# Side-chain changes in a minibinder against a PhzF family protein

The surface considered here belongs to a PhzF family phenazine biosynthesis protein from Actinomycetes. It comprises a stretch of β-strand, neighbouring helices and several loops, and it mixes small nonpolar side chains with charged ones. The binder is a 76-residue miniprotein. All structures and binding effects below are model predictions, and experiments might show something different.

Target sequence: MRRPTAREIGLVLPALGLGHETPAPGARVASAGRPRLLVPIAARPALDALVPDFDRLRAACDELGLLGAYVHTPPTGEGHLAARLFAPSIGVPEDIANANSTACLAAHLAGHGVTEIAVDMGDALGAPSTITATARQDAVGPAVRVGGTAAVGRTVALPRT

Starting binder sequence: MSNYKLTEEDKRLIRDFVEGKSSSFRDLLRKMGVDLEDIDIMVLEFEFPDGTKYYLNIGGESFEIDEKIFERLIKS

Co-folded model of the target and the binder:
Amino acid sequence: MRRPTAREIGLVLPALGLGHETPAPGARVASAGRPRLLVPIAARPALDALVPDFDRLRAACDELGLLGAYVHTPPTGEGHLAARLFAPSIGVPEDIANANSTACLAAHLAGHGVTEIAVDMGDALGAPSTITATARQDAVGPAVRVGGTAAVGRTVALPRT
Amino acid sequence: MSNYKLTEEDKRLIRDFVEGKSSSFRDLLRKMGVDLEDIDIMVLEFEFPDGTKYYLNIGGESFEIDEKIFERLIKS
């Protein structure tokens, strides 16, 4: 896990509609397979209002070698937050729910003392879900347990496109 | 810290370890020529509705592992 470069911020944030003046001091590049940009956003209304330029975001992510951008609110005192994953480079303009990106966030937040999170994803696509994650440090590195609701399309709900 | 990038030989060694064809995780790191502190490692347990799956994320790549390998990793 590393800090993003100025170029990564300067290409990705405008494509998300956040503008270059939006501070990203908490942004991180994290890998679970391909790397992705974890982007903090101040509150749920700002997250819900995002309408990324997907062609611009795809071009930025292709140039930078990024899967996409995982935009998330700060956790509440109970560890609850919301997130949206935009990954147009892999043909997924917005993913309903993403366990690997949520695991990356959980590992990051555990370094700051937040070891249990519950992340709402998919509301913008009409397929709300909650992904839970717990993180701890083990002998070989961070260990993350990820659970969630069946609304991610494995049991009772059909995936949306 | 480390941004060690896996080579194709590294990926082959990791697949052999995951498949139980090699000895230990310490031996894997030795064959790759890396120290534990120089490579990014994350061990994942995913609770899906149709069962639990385990992964080793190492050097920015993800490898599915079975429960036995997972238990060996968290005990070492």

Each round changes the binder and compares it with the reference, the best design so far. Only improvements are carried forward. The first reference is the starting design, which cannot be placed on the target with confidence, so its contacts are unknown.

## 1. Position 47

The first change is phenylalanine in place of Glu47, in the binder's first strand. With the reference as the baseline, it lowers predicted affinity. An aromatic ring replaces a negative charge, but no dependable complex emerges to explain the loss.

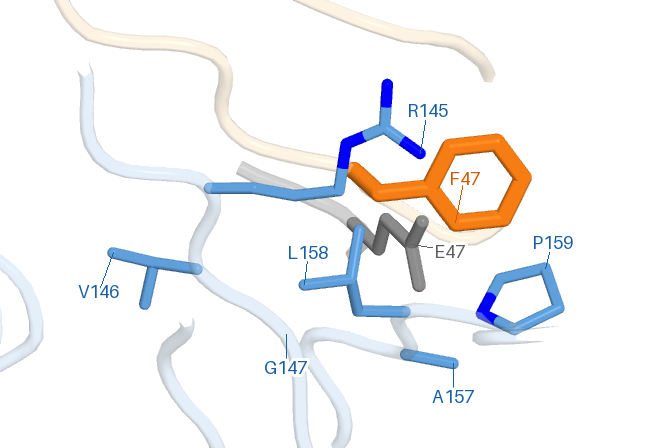
Phenylalanine in place of Glu47 near target Arg145, Val146 and Gly147, with the old side chain gray, the new one orange and target residues blue. Throughout, dashed lines are the polar contacts of just the one model drawn; the text counts only contacts that most of the models share.

## 2. Position 40

This round puts methionine in place of Asp40, a loop residue. Introducing it lowers predicted affinity. Placement remains uncertain, although the loop may prefer a short polar side chain.

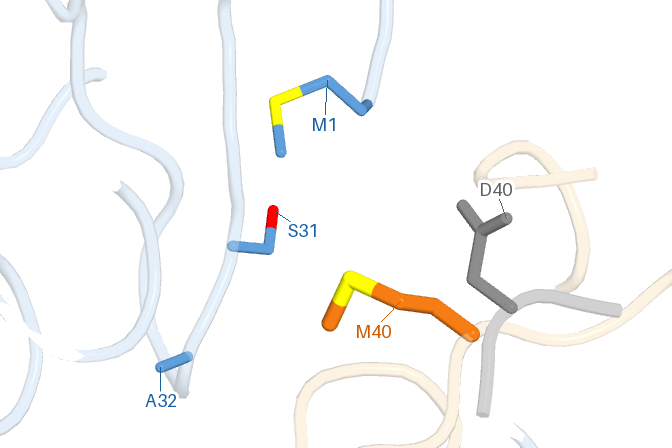
Methionine in place of Asp40, with target Met1, Ser31 and Ala32.

## 3. Position 36

In the variant with isoleucine in place of Leu36, also in a loop, predicted recognition of the target is about equal to that of the reference. The exchange preserves size and hydrophobicity, and the binding mode stays unresolved.

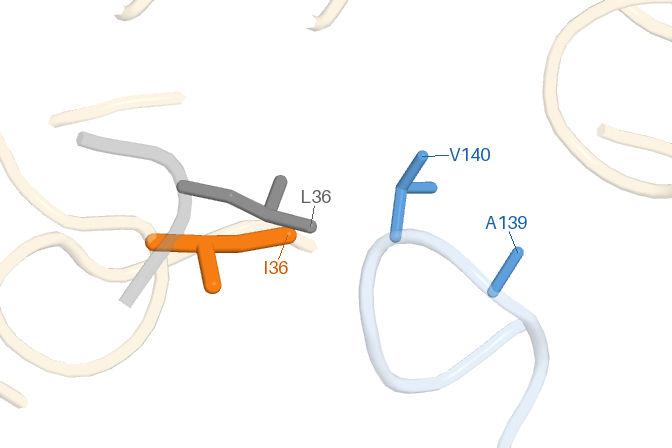
Isoleucine in place of Leu36, with target Ala139 and Val140.

## 4. Position 62

The binder's third strand receives aspartate in place of Ser62. Predicted affinity stays near baseline, and the added charge does not settle the binder on the target.

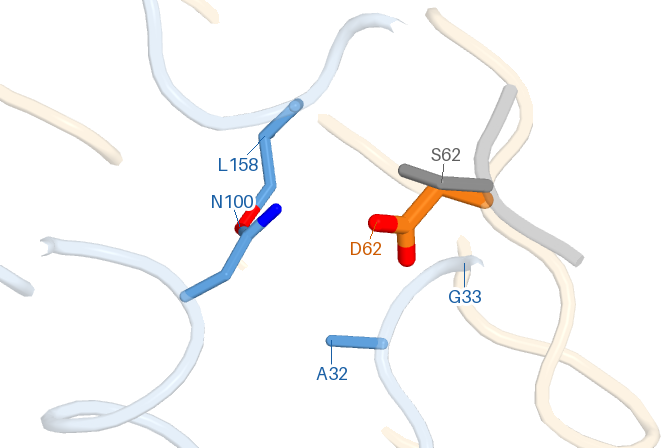
Aspartate in place of Ser62, with target Ala32, Gly33 and Asn100.

## 5. Position 50

Introducing glutamate in place of the loop residue Asp50 roughly maintains predicted affinity. The charge is conserved on a longer side chain, and contacts still cannot be assigned.

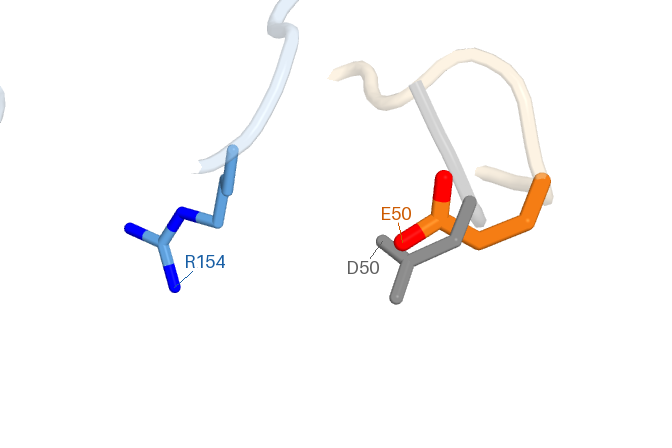
Glutamate in place of Asp50, with target Arg154.

## 6. Positions 46 and 57

This variant has asparagine in place of Phe46, in the first strand, and aspartate in place of Asn57, in the second. Its computed recognition about matches the reference. Neither design is reliably docked, so this says little about either residue in a formed interface.

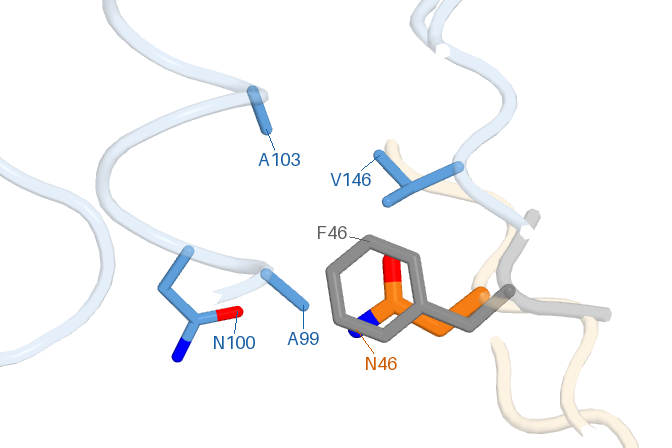
Asparagine in place of Phe46, with target Ala99, Asn100, Ala103 and Val146.

## 7. Position 41

Against the reference, tryptophan in place of Ile41, in the first strand, keeps predicted affinity near baseline. The indole rests against target Gly141 and Pro142, but this contact apparently adds too little, and the change is not kept.

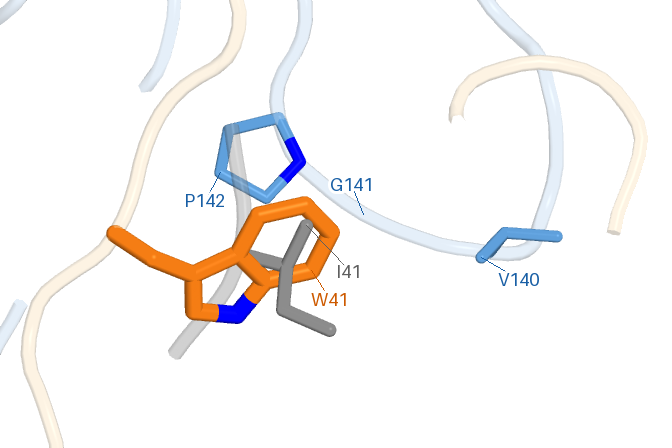
Tryptophan in place of Ile41, with target Val140, Gly141 and Pro142.

## 8. Positions 36 and 73

Isoleucine in place of Leu36 is now combined with isoleucine in place of Leu73, in the third helix. Introducing the pair lowers predicted affinity, and the complex remains undefined. Since Ile36 alone is neutral, Ile73 or the combination is the likely cause; β-branched side chains generally suit helices less well than leucine.

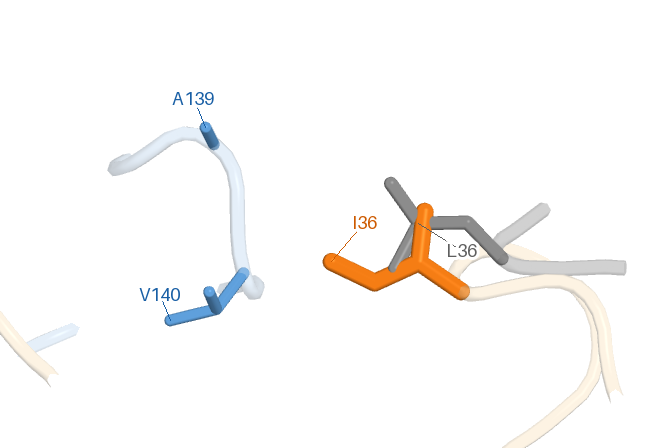
Isoleucine in place of Leu36, with target Ala139 and Val140.

## 9. Position 42

With valine in place of Met42, in the first strand, predicted recognition is poorer than in the reference. Valine has less reach than methionine, but no trustworthy contacts show whether that is the reason.

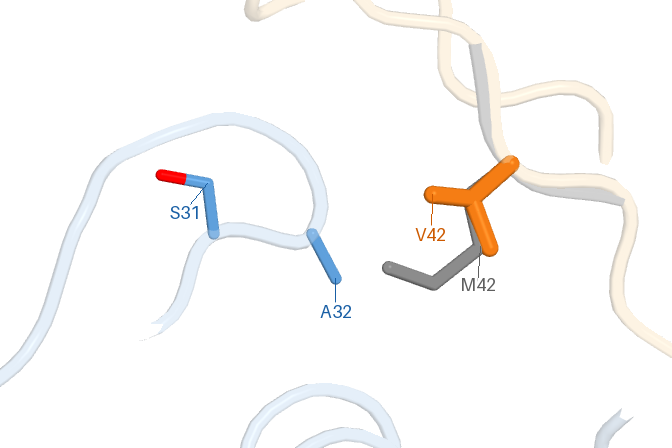
Valine in place of Met42, with the old binder laid onto the new pose near target Ser31 and Ala32.

## 10. Position 44

The same strand receives phenylalanine in place of Leu44. Predicted affinity falls below baseline. The rigid ring may be harder to accommodate, though the uncertain docking leaves this open.

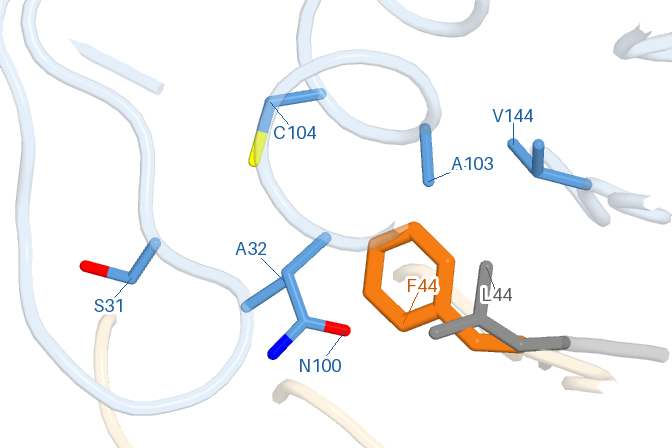
Phenylalanine in place of Leu44, with target Asn100, Ala103, Cys104 and Val144.

## 11. Position 25

Introducing leucine in place of Phe25, in the binder's second helix, lowers computed affinity. Nonpolar bulk is removed, but there is no defined interface in which to trace its effect.

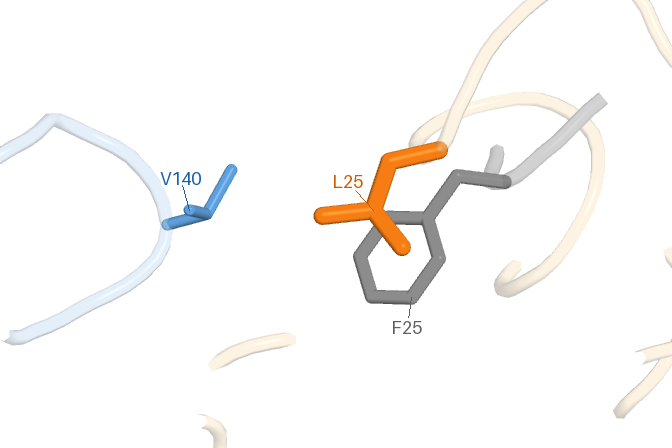
Leucine in place of Phe25, with target Val140.

## 12. Position 60

In the variant with aspartate in place of Gly60, predicted recognition is essentially unchanged. The loop seems to accept a side chain, yet the binder's position remains ambiguous, and the starting design is still the reference.

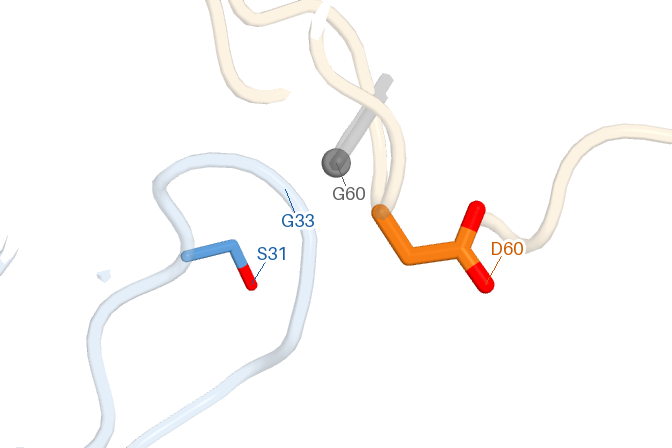
Aspartate in place of Gly60, with target Ser31 and Gly33.

## 13. Position 47

This round puts aspartate in place of Glu47, whose contacts are unknown. With the reference as the baseline, predicted affinity rises greatly, and the variant becomes the new reference.

The backbone of Asp47 hydrogen-bonds to that of target Val146, as in the pairing of β-strands. Glutamate and phenylalanine have the same backbone groups, so the side chain presumably decides whether this pairing forms. A short acid seems to suit it better than a longer acid or a ring.

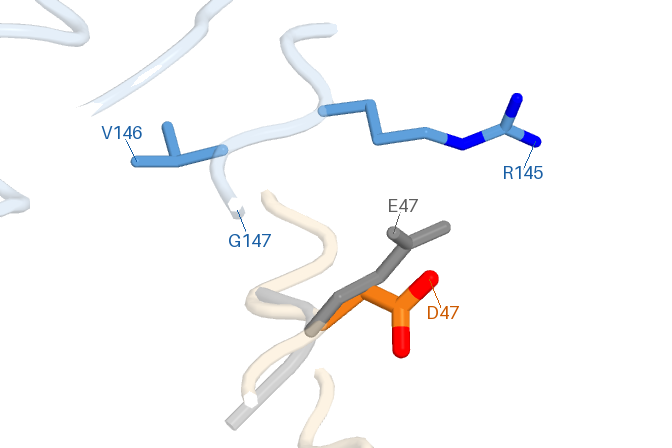
Aspartate in place of Glu47, with target Arg145, Val146 and Gly147.

## 14. Position 44

The next change is tyrosine in place of Leu44, which in the reference lies against target Val144. Introducing it sharply lowers predicted affinity, and the binder loses its defined position. Together with the phenylalanine result, this suggests that an aromatic ring fits poorly here.

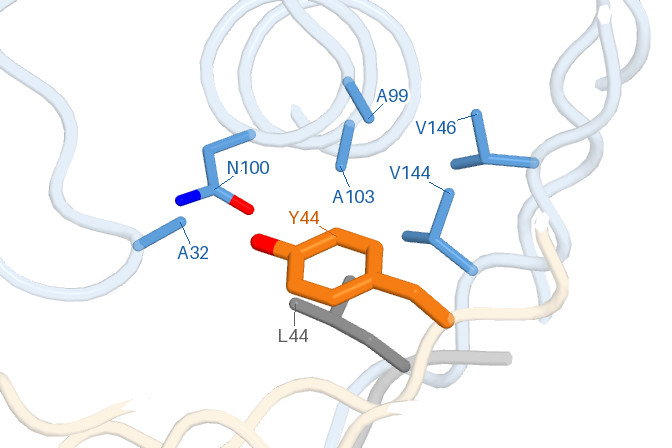
Tyrosine in place of Leu44, with target Asn100, Ala103, Val144 and Val146.

## 15. Positions 1 and 43

This variant has serine in place of Met1 and isoleucine in place of Val43. The binder's Met1 touches target Arg2, while Val43 contacts target Ala143 and makes backbone hydrogen bonds with target Pro142 and Val144. Predicted recognition improves over the reference, and both changes are carried forward.

Ser1 still touches target Arg2, and now also contacts target Met1 and hydrogen-bonds to its backbone. Ile43 retains the valine's interactions and reaches target Val140, plausibly because it is longer while still β-branched. Either change, or both, could account for the gain.

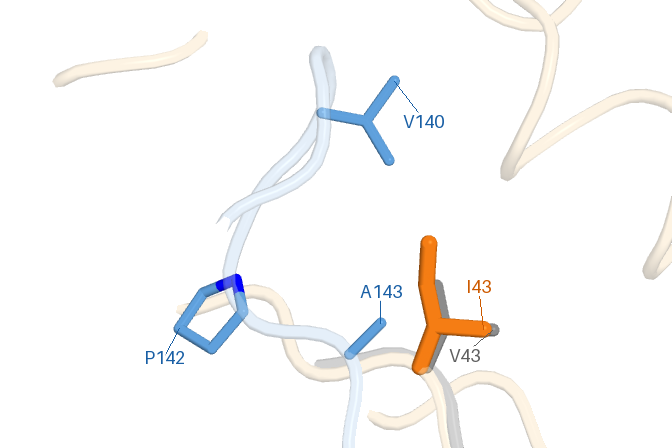
Isoleucine in place of Val43, with target Val140, Pro142 and Ala143.

## 16. Positions 47 and 48

Here the binder receives glutamate in place of Asp47 and arginine in place of Phe48. In the reference, Asp47 forms a salt bridge with target Arg145 alongside its backbone bond to Val146, and Phe48 covers target Ala99, Val146, Gly147 and Gly148. Together the changes take predicted affinity far below baseline.

Glu47 keeps the backbone bond and touches target Arg145, but the salt bridge is gone. Arg48 hydrogen-bonds to target Thr155 and abandons the patch that the ring covered. Both losses probably matter, though their shares cannot be separated.

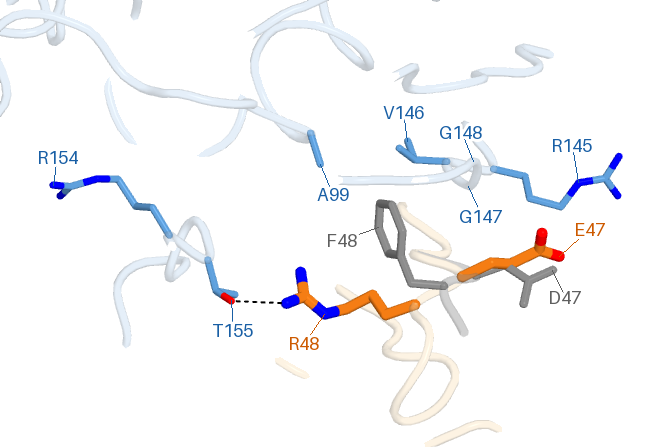
Arginine in place of Phe48 and glutamate in place of Asp47, with target Ala99, Arg145, Val146 and Thr155.

## 17. Position 44

Tyrosine in place of Leu44 is tested on the reference that now carries Ser1 and Ile43, where the leucine still meets target Val144. Introducing it greatly lowers predicted affinity, again leaving no reliable complex. The added contacts elsewhere apparently cannot compensate for the ring.

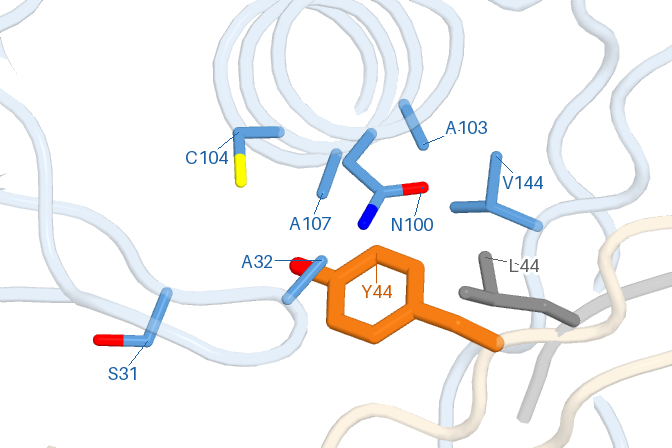
Tyrosine in place of Leu44, with target Ala103, Cys104, Ala107 and Val144.

## 18. Position 3

The change is lysine in place of Asn3, a loop residue that only grazes target Arg2. In this variant, predicted recognition is about equal to that of the reference, which is retained. Lys3 has no persistent contact with the target, suggesting that the position contributes little.

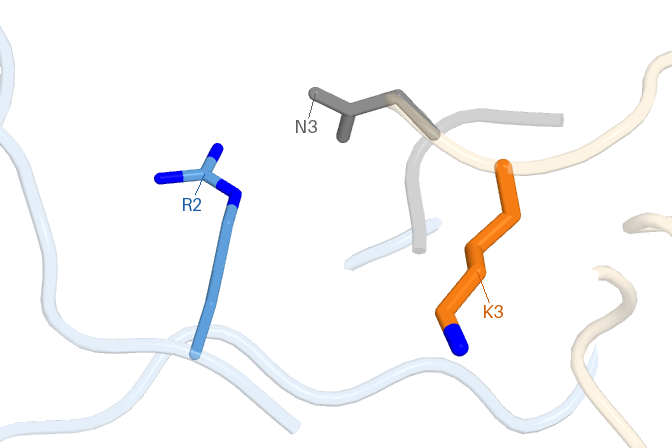
Lysine in place of Asn3, with target Arg2.

## 19. Position 62

This round puts isoleucine in place of Ser62, which makes no consistent contact with the target. With the reference as the baseline, it raises predicted affinity and is kept.

Ile62 lies against target Gly33. Elsewhere, the binder's Asn57 gains hydrogen bonds to the backbone of target Ser31 and Gly33, while Leu44 loses contact with target Val144. A nonpolar, strand-favoring side chain may help seat the binder against this loop. Aspartate gave no such gain, although it was tested before the binder had a defined position.

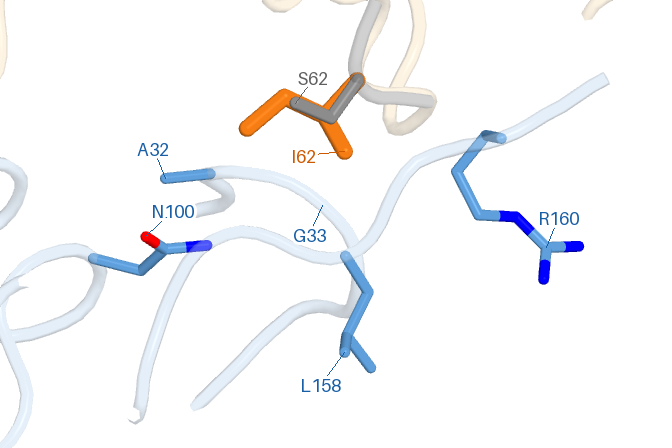
Isoleucine in place of Ser62, with target Ala32, Gly33 and Asn100.

## What the target favors

The best design carries Ser1, Ile43, Asp47 and Ile62. Its predicted binding is far better than that of the starting design, and its interface is modelled with confidence.

Final binder sequence: SSNYKLTEEDKRLIRDFVEGKSSSFRDLLRKMGVDLEDIDIMILEFDFPDGTKYYLNIGGEIFEIDEKIFERLIKS

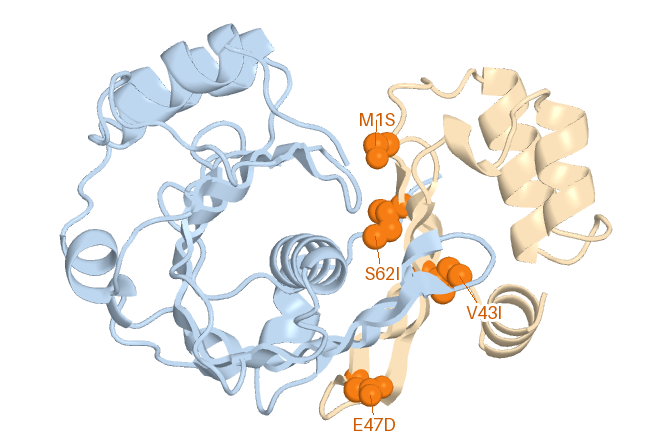
The whole final complex, with the target pale blue, the binder pale orange and side chains that differ from the start as orange spheres.

The predictions favor an interface built on strand pairing, with the backbones of binder residues 43, 45 and 47 bonded along target Pro142, Val144 and Val146. Acidic side chains complement the target's arginines: Glu45 and Asp47 pair with Arg145, and Asp50 with Arg154. Position 47 does best with the short aspartate.

Nonpolar side chains flank this pairing. The binder's Met42 meets target Ala103, Cys104 and Val144, and its Phe46 meets target Ala99, Asn100 and Val146. Binder residues Phe25, Leu36, Ile41 and Ile43 gather around target Val140. At the margins, the models favor a hydrophobic residue at 62 beside target Gly33, with polar Ser1, Asp40 and Asn57 bonding to the backbone of target loops.

The predictions disfavor aromatic rings at binder position 44, glutamate or phenylalanine at 47, and arginine at 48 when combined with Glu47. More tentatively, because those complexes are unresolved, they also argue against shrinking Phe25 or Met42, replacing Asp40 with methionine, and pairing Ile73 with Ile36.